Scientist: The target is 6-phosphogluconolactonase from Blastocystis.

Target sequence: MHQFKVVEKAKIGEEVCKLLEIIFHDKEKNGLDLYIAVSGGSQPALVAEAFLHSSIHWERVHFFFTDERCVPLTHPDSNYEAWNRLFFSIAKIPSTHVHHIVEPIESPEVAAKQYALDLQMLPKRNGIPVFDVLLLGMGPDGHTCSLFPGHKEIENTTDIVTYIEDSPKPPKQRITLTLPVLNNASHVFFIVTGKDKKSCLDAIRDGTSQLPSSRVSPTAGDCIWFVDPAAYGV

Starting minibinder: GDLLEETSEKIPMLIIKSKGKYYLIVKDTKNPSNPSKYSSSENFDEILKIFDKIAENAESDDIMEIVDELMQ

In silico complex, binder last:
Amino acid sequence: MHQFKVVEKAKIGEEVCKLLEIIFHDKEKNGLDLYIAVSGGSQPALVAEAFLHSSIHWERVHFFFTDERCVPLTHPDSNYEAWNRLFFSIAKIPSTHVHHIVEPIESPEVAAKQYALDLQMLPKRNGIPVFDVLLLGMGPDGHTCSLFPGHKEIENTTDIVTYIEDSPKPPKQRITLTLPVLNNASHVFFIVTGKDKKSCLDAIRDGTSQLPSSRVSPTAGDCIWFVDPAAYGV
Amino acid sequence: GDLLEETSEKIPMLIIKSKGKYYLIVKDTKNPSNPSKYSSSENFDEILKIFDKIAENAESDDIMEIVDELMQ
Repeated sequence: MHQFKVVEKAKIGEEVCKLLEIIFHDKEKNGLDLYIAVSGGSQPALVAEAFLHSSIHWERVHFFFTDERCVPLTHPDSNYEAWNRLFFSIAKIPSTHVHHIVEPIESPEVAAKQYALDLQMLPKRNGIPVFDVLLLGMGPDGHTCSLFPGHKEIENTTDIVTYIEDSPKPPKQRITLTLPVLNNASHVFFIVTGKDKKSCLDAIRDGTSQLPSSRVSPTAGDCIWFVDPAAYGV
Repeated sequence: GDLLEETSEKIPMLIIKSKGKYYLIVKDTKNPSNPSKYSSSENFDEILKIFDKIAENAESDDIMEIVDELMQ
């Protein structure tokens, strides 16, 4: 079930971080590392300040990417580049705990297979890797990760990571986590801002949508949307 | 691209064909936080020989050193 929290854009990072701190300290109390996958776009800028001031012991946290552009890690379109510039390098996250795509990028397919093997370090449920937290975004077309409406990758239920060569948004070549992985997560946090998201959010709230974001429904976890008033329509 | 060989037993690894090249991809089992390693060749037999040598040595304490030497 999708739960919605309407939060002013400037406060979204704090609200996400409050829940992340609770999850982290429960994991730490049990002697476990926290596994999180993060998205690009506005997401690192929205959460980085709150993360930097949190009570989280980042040496116990492993970062993966929900999707990635098949570009060099220094390229301005790289999700790793944005996260490293805004958070990882400032917080001094250990390099062993930031699981980015491997350079050189031979092809999207090779990158996807490499990333799938890297995911095997995660705990599994029914043979599928389990993230503690997914930080997801949603585009104005309702896509999440690099799973776009009307494209075959949203229907991939056999791979944990797949690749894209025809993304509707540049760069065209990407890798992405698939629905089986997204729906195996313990906590899904959507972070969605701006009025251009309202129509897709209305369809999700109404229960009539088959958009990729609507199809994210964790089977053994929760799904919380952190949305600003403009996106929610209030 | 085509999946040609795979093992998930002691050393998870696979061979794929992509754009006229064969790629061997091997998980780092000594330090799971390290990224997976890969080697490529236009010659399938070269890649398969490396795959087979790694599989034959899967129980070795030095397996990742062997992988690094074979896949350089």

Colleague: The structures and binding outcomes here are all computed, and none has been checked by experiment.

Scientist: The first round is S18A. On the binder's second strand, Ser18 hydrogen-bonds to Ser107 in a target loop. What happens without its hydroxyl?

Colleague: The design is predicted to bind worse, so the start remains the running best. Ala18 only grazes the target's Ser107, Glu109 and Val110. A methyl group cannot hydrogen-bond, and it apparently offers too little packing to compensate.

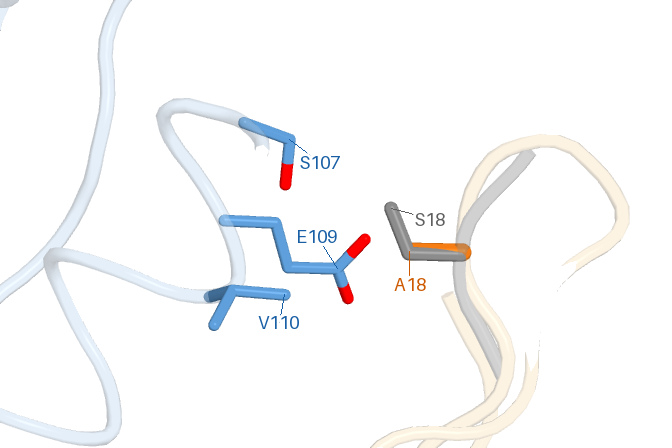
S18A beside Ser107, Glu109 and Val110, with the old side chain in gray, the new one in orange and target residues in blue. Only one of the repeated predictions is pictured each time, with dashes for its possible hydrogen bonds; the discussion ignores those that don't recur across predictions.

Scientist: Next is S18E/Y23E/S33D. Besides Ser18's bond, this involves Tyr23 on the third strand, which rests against the target's Glu106 and Val110, and the binder's loop residue Ser33, which touches Thr96 and hydrogen-bonds to its backbone.

Colleague: This variant is predicted to bind far worse and is dropped. It has no reliable pose from which to read contacts. Adding negative charge near the target's Glu106 and Glu109 could cause repulsion, and an aromatic ring is lost too, but the edits cannot be judged separately.

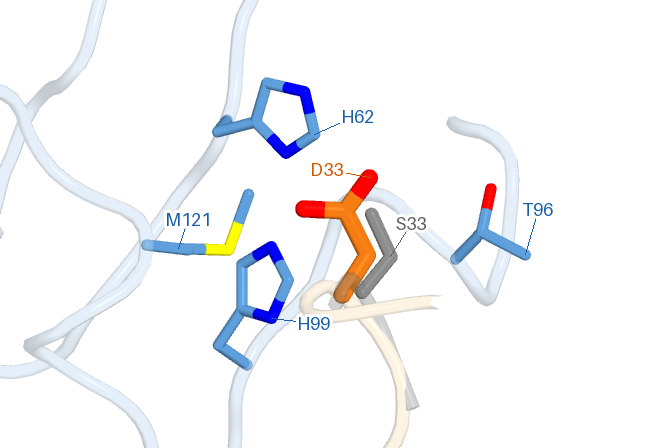
S33D laid onto the earlier design's pose, with the target's His62, Thr96, His99 and Met121.

Scientist: What about G1H/L24V? The backbone of the binder's Gly1 hydrogen-bonds to the target's Glu109, while Leu24, on the third strand, has no lasting target contact.

Colleague: Predicted binding is better, and the pair enters the running best. His1 keeps the backbone bond, and Val24 stays off the target. The binder's Asp2 gains a salt bridge to Lys113, while its Ile25 loses contact with Lys113, Pro35 leaves Val102, and Ser36 gives up its side-chain bond to Asp118. Valine suits strands and might adjust the sheet, but these mixed shifts do not clearly explain the gain or single out either edit.

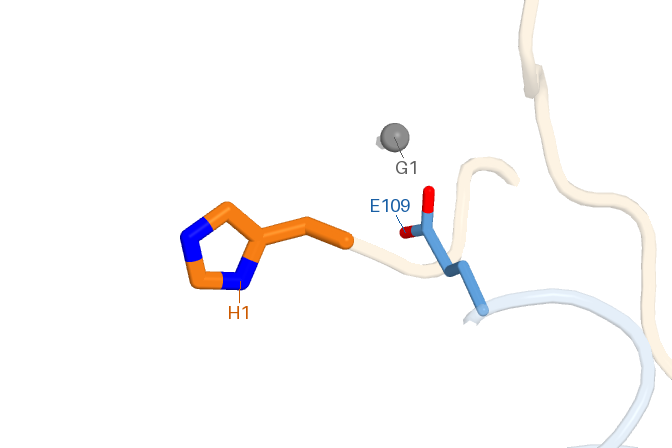
G1H near the target's Glu109, with the old binder laid onto the new pose.

Scientist: Then comes H1G/P12D/S36A. His1 has that backbone bond, and the binder's Pro12, on the second strand, brushes the target's Leu117. Its loop residue Ser36 lies against Leu117 and bonds to Asp118 through its backbone.

Colleague: Together they are predicted to bind better, so all are carried forward. The restored Gly1 makes no steady contact, and Asp12 still just brushes Leu117. Ala36 nestles against Gln114 and Leu117 on the target helix, with backbone bonds to Gln114 and Asp118. The binder's Ser18 adds a bond to Glu109 and Ile25 settles on Val110 and Lys113, although Lys19, Tyr23 and Lys27 lose packing on Ser107, Glu106 and Gln120, respectively. A small nonpolar side chain may let the loop sit closer, but Ala36's share of the gain is unknown.

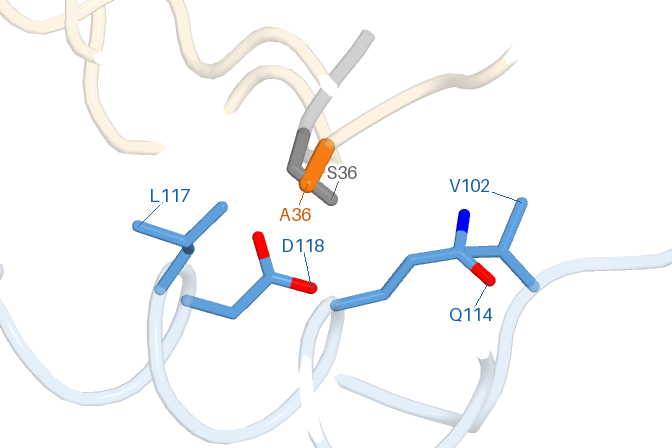
S36A with the target's Val102, Gln114, Leu117 and Asp118.

Scientist: How does I16V/K27Y/Y38F fare? All sit on binder strands. Ile16 lies against the target's Glu109, Val110 and Lys113. Lys27 rests on Leu117 and forms a salt bridge with Asp118. Tyr38 hydrogen-bonds to the Pro104 backbone and covers Glu106, Val110 and Gln114.

Colleague: The prediction is for far worse binding, with no dependable pose, and the running best stands. Valine is shorter than isoleucine, tyrosine lacks lysine's charge, and phenylalanine has no hydroxyl to offer the target backbone. Any or all of those losses could be responsible.

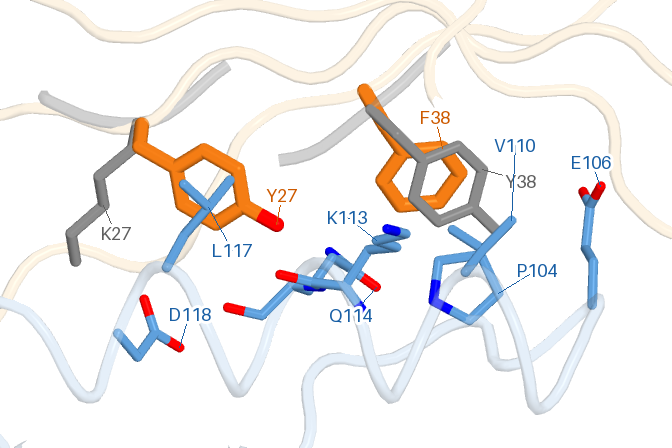
K27Y and Y38F laid onto the earlier design's pose, with the target's Pro104, Glu106, Val110, Lys113, Gln114, Leu117 and Asp118.

Scientist: E6K reverses a charge on the binder's first strand, where Glu6 has no regular contact with the target. What follows?

Colleague: It is predicted to bind worse and is set aside. Lys6 does not engage the target either. The binder's Ile25 slips off Val110 and Lys113, while Tyr23 gains packing on Glu106 and Lys27 on Asp118. The effect seems indirect, perhaps a small shift in how the sheet sits on the helix.

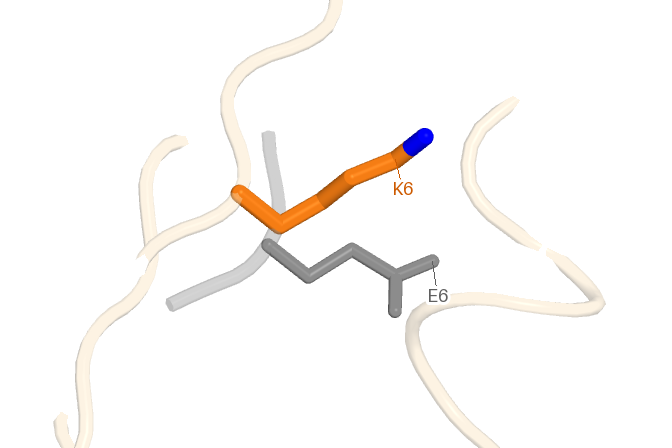
E6K on the binder, with no target residue close enough to draw.

Scientist: And S33L? The binder's Ser33 is still hydrogen-bonded to the backbone of the target's Thr96.

Colleague: With leucine there, the design is predicted to bind better and becomes the running best. Leu33 gives up the bond and leans on the target's Met121. Covering a hydrophobic methionine plausibly brings more than a hydrogen bond that water could also supply. This edit comes alone, so it gets the credit.

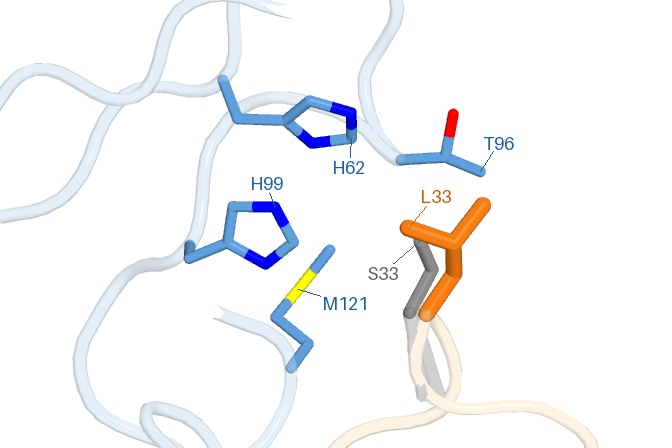
S33L with the target's His62, Thr96, His99 and Met121.

Scientist: The next round is S60K, in a binder loop where Ser60 makes no steady target contact.

Colleague: Predicted binding is about the same, and the edit is not kept. Lys60 also stays clear of the target. The binder's Tyr38 picks up a hydrogen bond to Glu106, with no evident benefit.

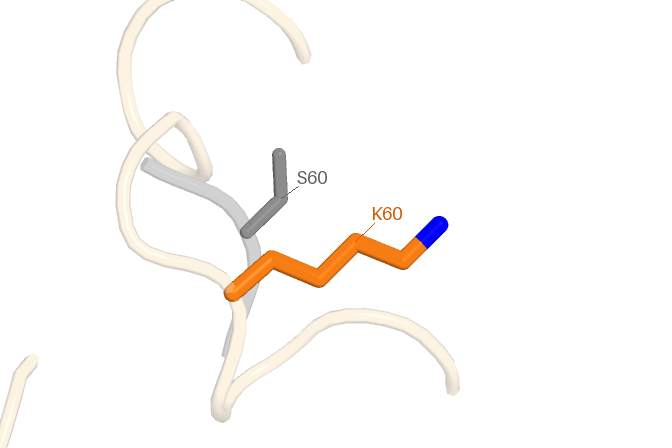
S60K on the binder, with no target residue near enough to show.

Scientist: What does E5R do? The binder's Glu5 is on the first strand, without a lasting target contact.

Colleague: It yields a new running best, predicted to bind better. Arg5 only skims the target's Leu117 and Gln120, but the binder's Asp12 now hydrogen-bonds to Gln120. Arginine might help orient that aspartate, or the charge reversal might suit the target's nearby Asp118. Arg5 itself forms no salt bridge with the target.

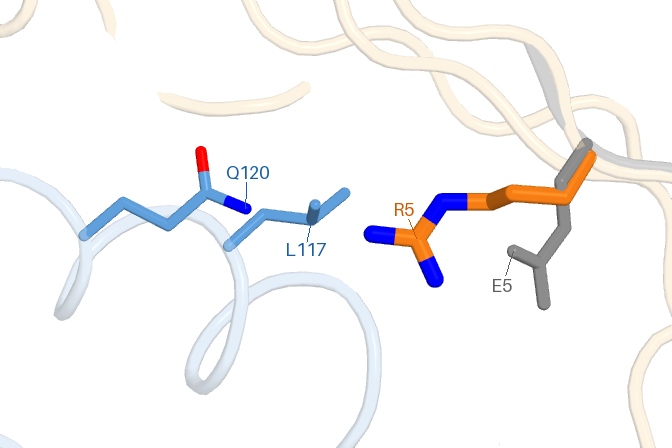
E5R with the target's Leu117 and Gln120.

Scientist: Now E56A, in the binder's helix. Glu56 has no sustained contact with the target.

Colleague: The design is predicted to bind about as well as before, so the running best keeps Glu56. Ala56 makes no contact either. Both residues suit a helix, and the charge here seems to matter little.

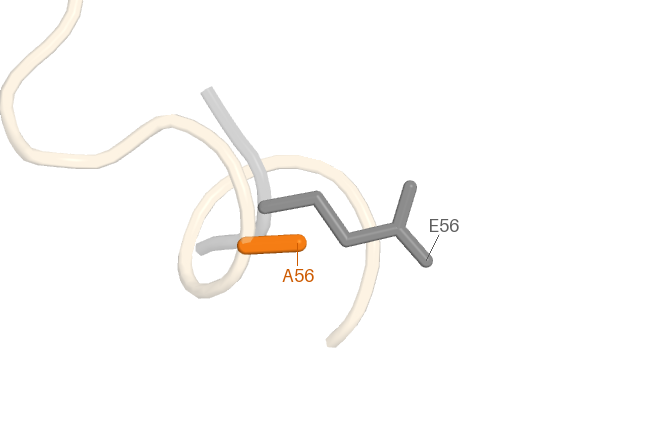
E56A on the binder, with no target residue within drawing range.

Scientist: T29L puts a larger, hydrophobic side chain in a binder loop, where Thr29 lightly touches the target's Gln120. How does that go?

Colleague: This one is predicted to bind worse and is not adopted. Leu29 does pack against Gln120, and the binder's Tyr23 and Lys27 gain packing on Glu106 and Asp118. However, Ile25 loses Val110 and Lys113, and Ala36 loses its backbone bond to Gln114. Extra bulk at the edge may unseat the central contacts.

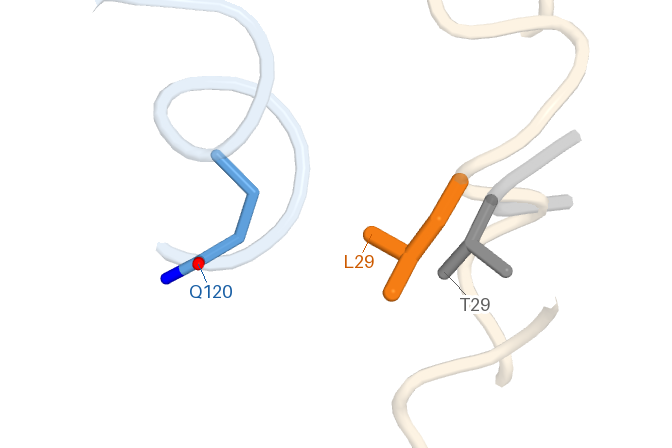
T29L beside the target's Gln120.

Scientist: Consider K17G/K19M/Y23N. The binder's Lys17, on the second strand, grazes the target's Glu109, and Lys19, in the following loop, forms a salt bridge with Glu165. Tyr23 hydrogen-bonds to Glu106 and rests on Val110.

Colleague: The combination is predicted to bind far worse, gives no trustworthy pose and is discarded. It removes positive charge beside acidic target residues, takes away the ring covering Val110 and puts a flexible glycine into a strand. Each is a plausible cost, but none is isolated.

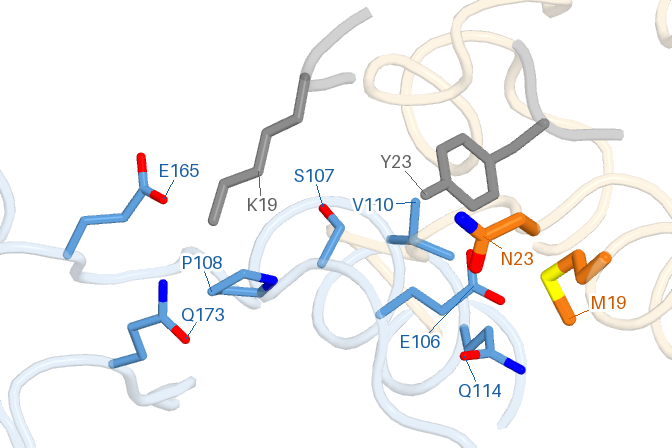
Y23N and K19M laid onto the earlier design's pose, with the target's Glu106, Ser107, Pro108, Val110, Gln114, Glu165 and Gln173.

Scientist: What of E59G? Glu59 is in a binder loop and makes no regular target contact.

Colleague: Predicted binding is essentially unchanged, and the running best stays. Gly59 is also off the interface, where the loop seems to tolerate added flexibility.

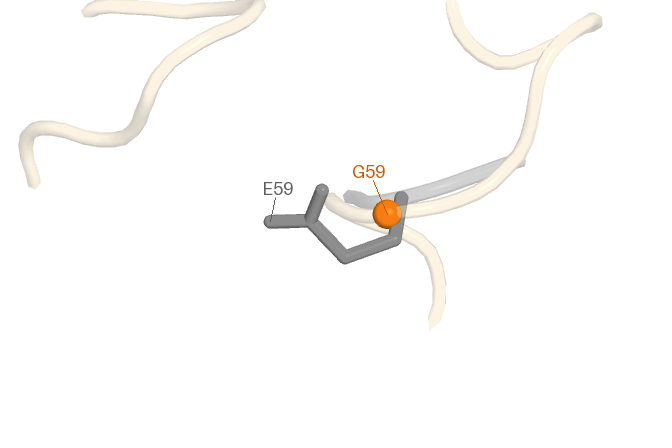
E59G on the binder, with no target residue close enough to appear.

Scientist: D62N neutralizes the binder's Asp62, another loop residue without a steady target contact.

Colleague: It is predicted to bind much the same and is not carried forward. Asn62 is similar in shape and gains no contact, so the target probably senses little difference.

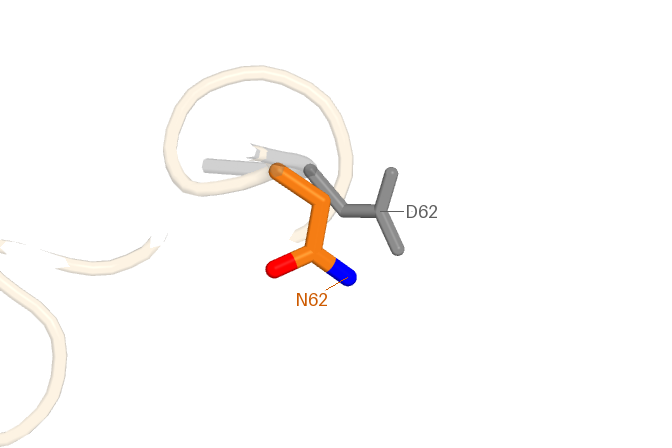
D62N on the binder, with no target residue near enough to draw.

Scientist: And T7K/T29L? Thr7, on the binder's first strand, has no lasting target contact, while Thr29 brushes the target's Gln120.

Colleague: The pair is predicted to bind worse, leaving the running best in place. Lys7 hydrogen-bonds to Gln120, which Leu29 now only grazes. The binder's Lys19, Tyr23 and Lys27 gain packing on Ser107, Glu106 and Asp118, respectively, but Ile25 again loses Val110 and Lys113, and Tyr38 leaves Val110. This resembles T29L alone, suggesting that the new bond cannot offset a disturbed center. The effect of T7K by itself is unknown.

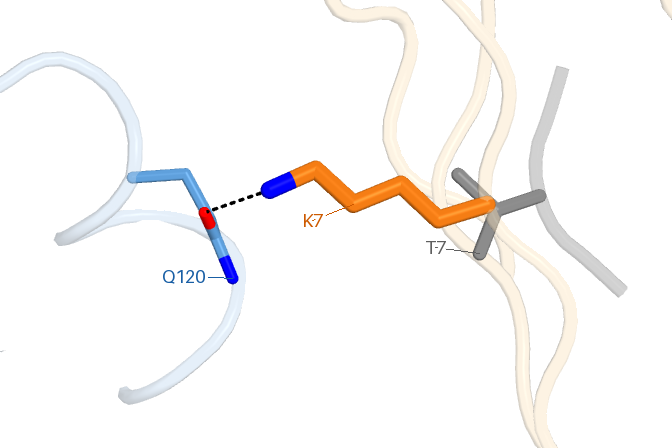
T7K beside the target's Gln120.

Scientist: Which design is best overall?

Colleague: The one from the E5R round, which carries E5R/P12D/L24V/S33L/S36A relative to the start. It has a confidently modelled interface and is predicted to bind far better than the starting design.

Final sequence: GDLLRETSEKIDMLIIKSKGKYYVIVKDTKNPLNPAKYSSSENFDEILKIFDKIAENAESDDIMEIVDELMQ

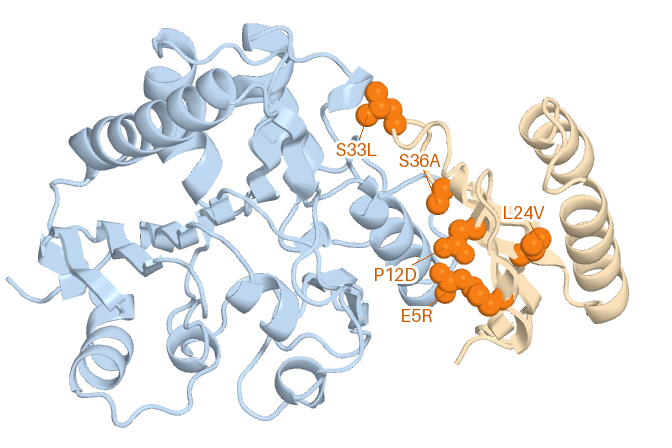
The whole final complex, with the target in pale blue, the binder in pale orange and side chains that differ from the start as orange spheres.

Scientist: So what does this target want from a binder?

Colleague: The predictions favor a sheet that lays hydrophobic side chains, here Leu14, Ile16 and Ile25, along the target helix at Val110, Lys113 and Leu117. They favor leucine at binder position 33 against Met121, and the best design has a small Ala36 whose backbone bonds to Gln114 and Asp118.

Around that center, they favor a hydroxyl at binder position 18 for Ser107 and Glu109, and arginine at position 5, beside the bond from Asp12 to Gln120. The binder's Tyr23 and Tyr38 combine packing on Val110 with hydrogen bonds to Glu106 and the Pro104 backbone, respectively. Its Lys19, Lys21 and Lys27 pair with the target's Glu165, Glu106 and Asp118, and its Asp2 with Lys113, though none of these tyrosines or charge pairs is tested alone.

The predictions argue against adding several acidic residues near the target's glutamates, stripping several aromatic or charged contacts at once, and placing lysine at binder position 6 or leucine at 29. The edits at binder positions 56, 59, 60 and 62 make little difference, while new contacts that come at the expense of Ile25's packing on both Val110 and Lys113 consistently go with worse predicted binding.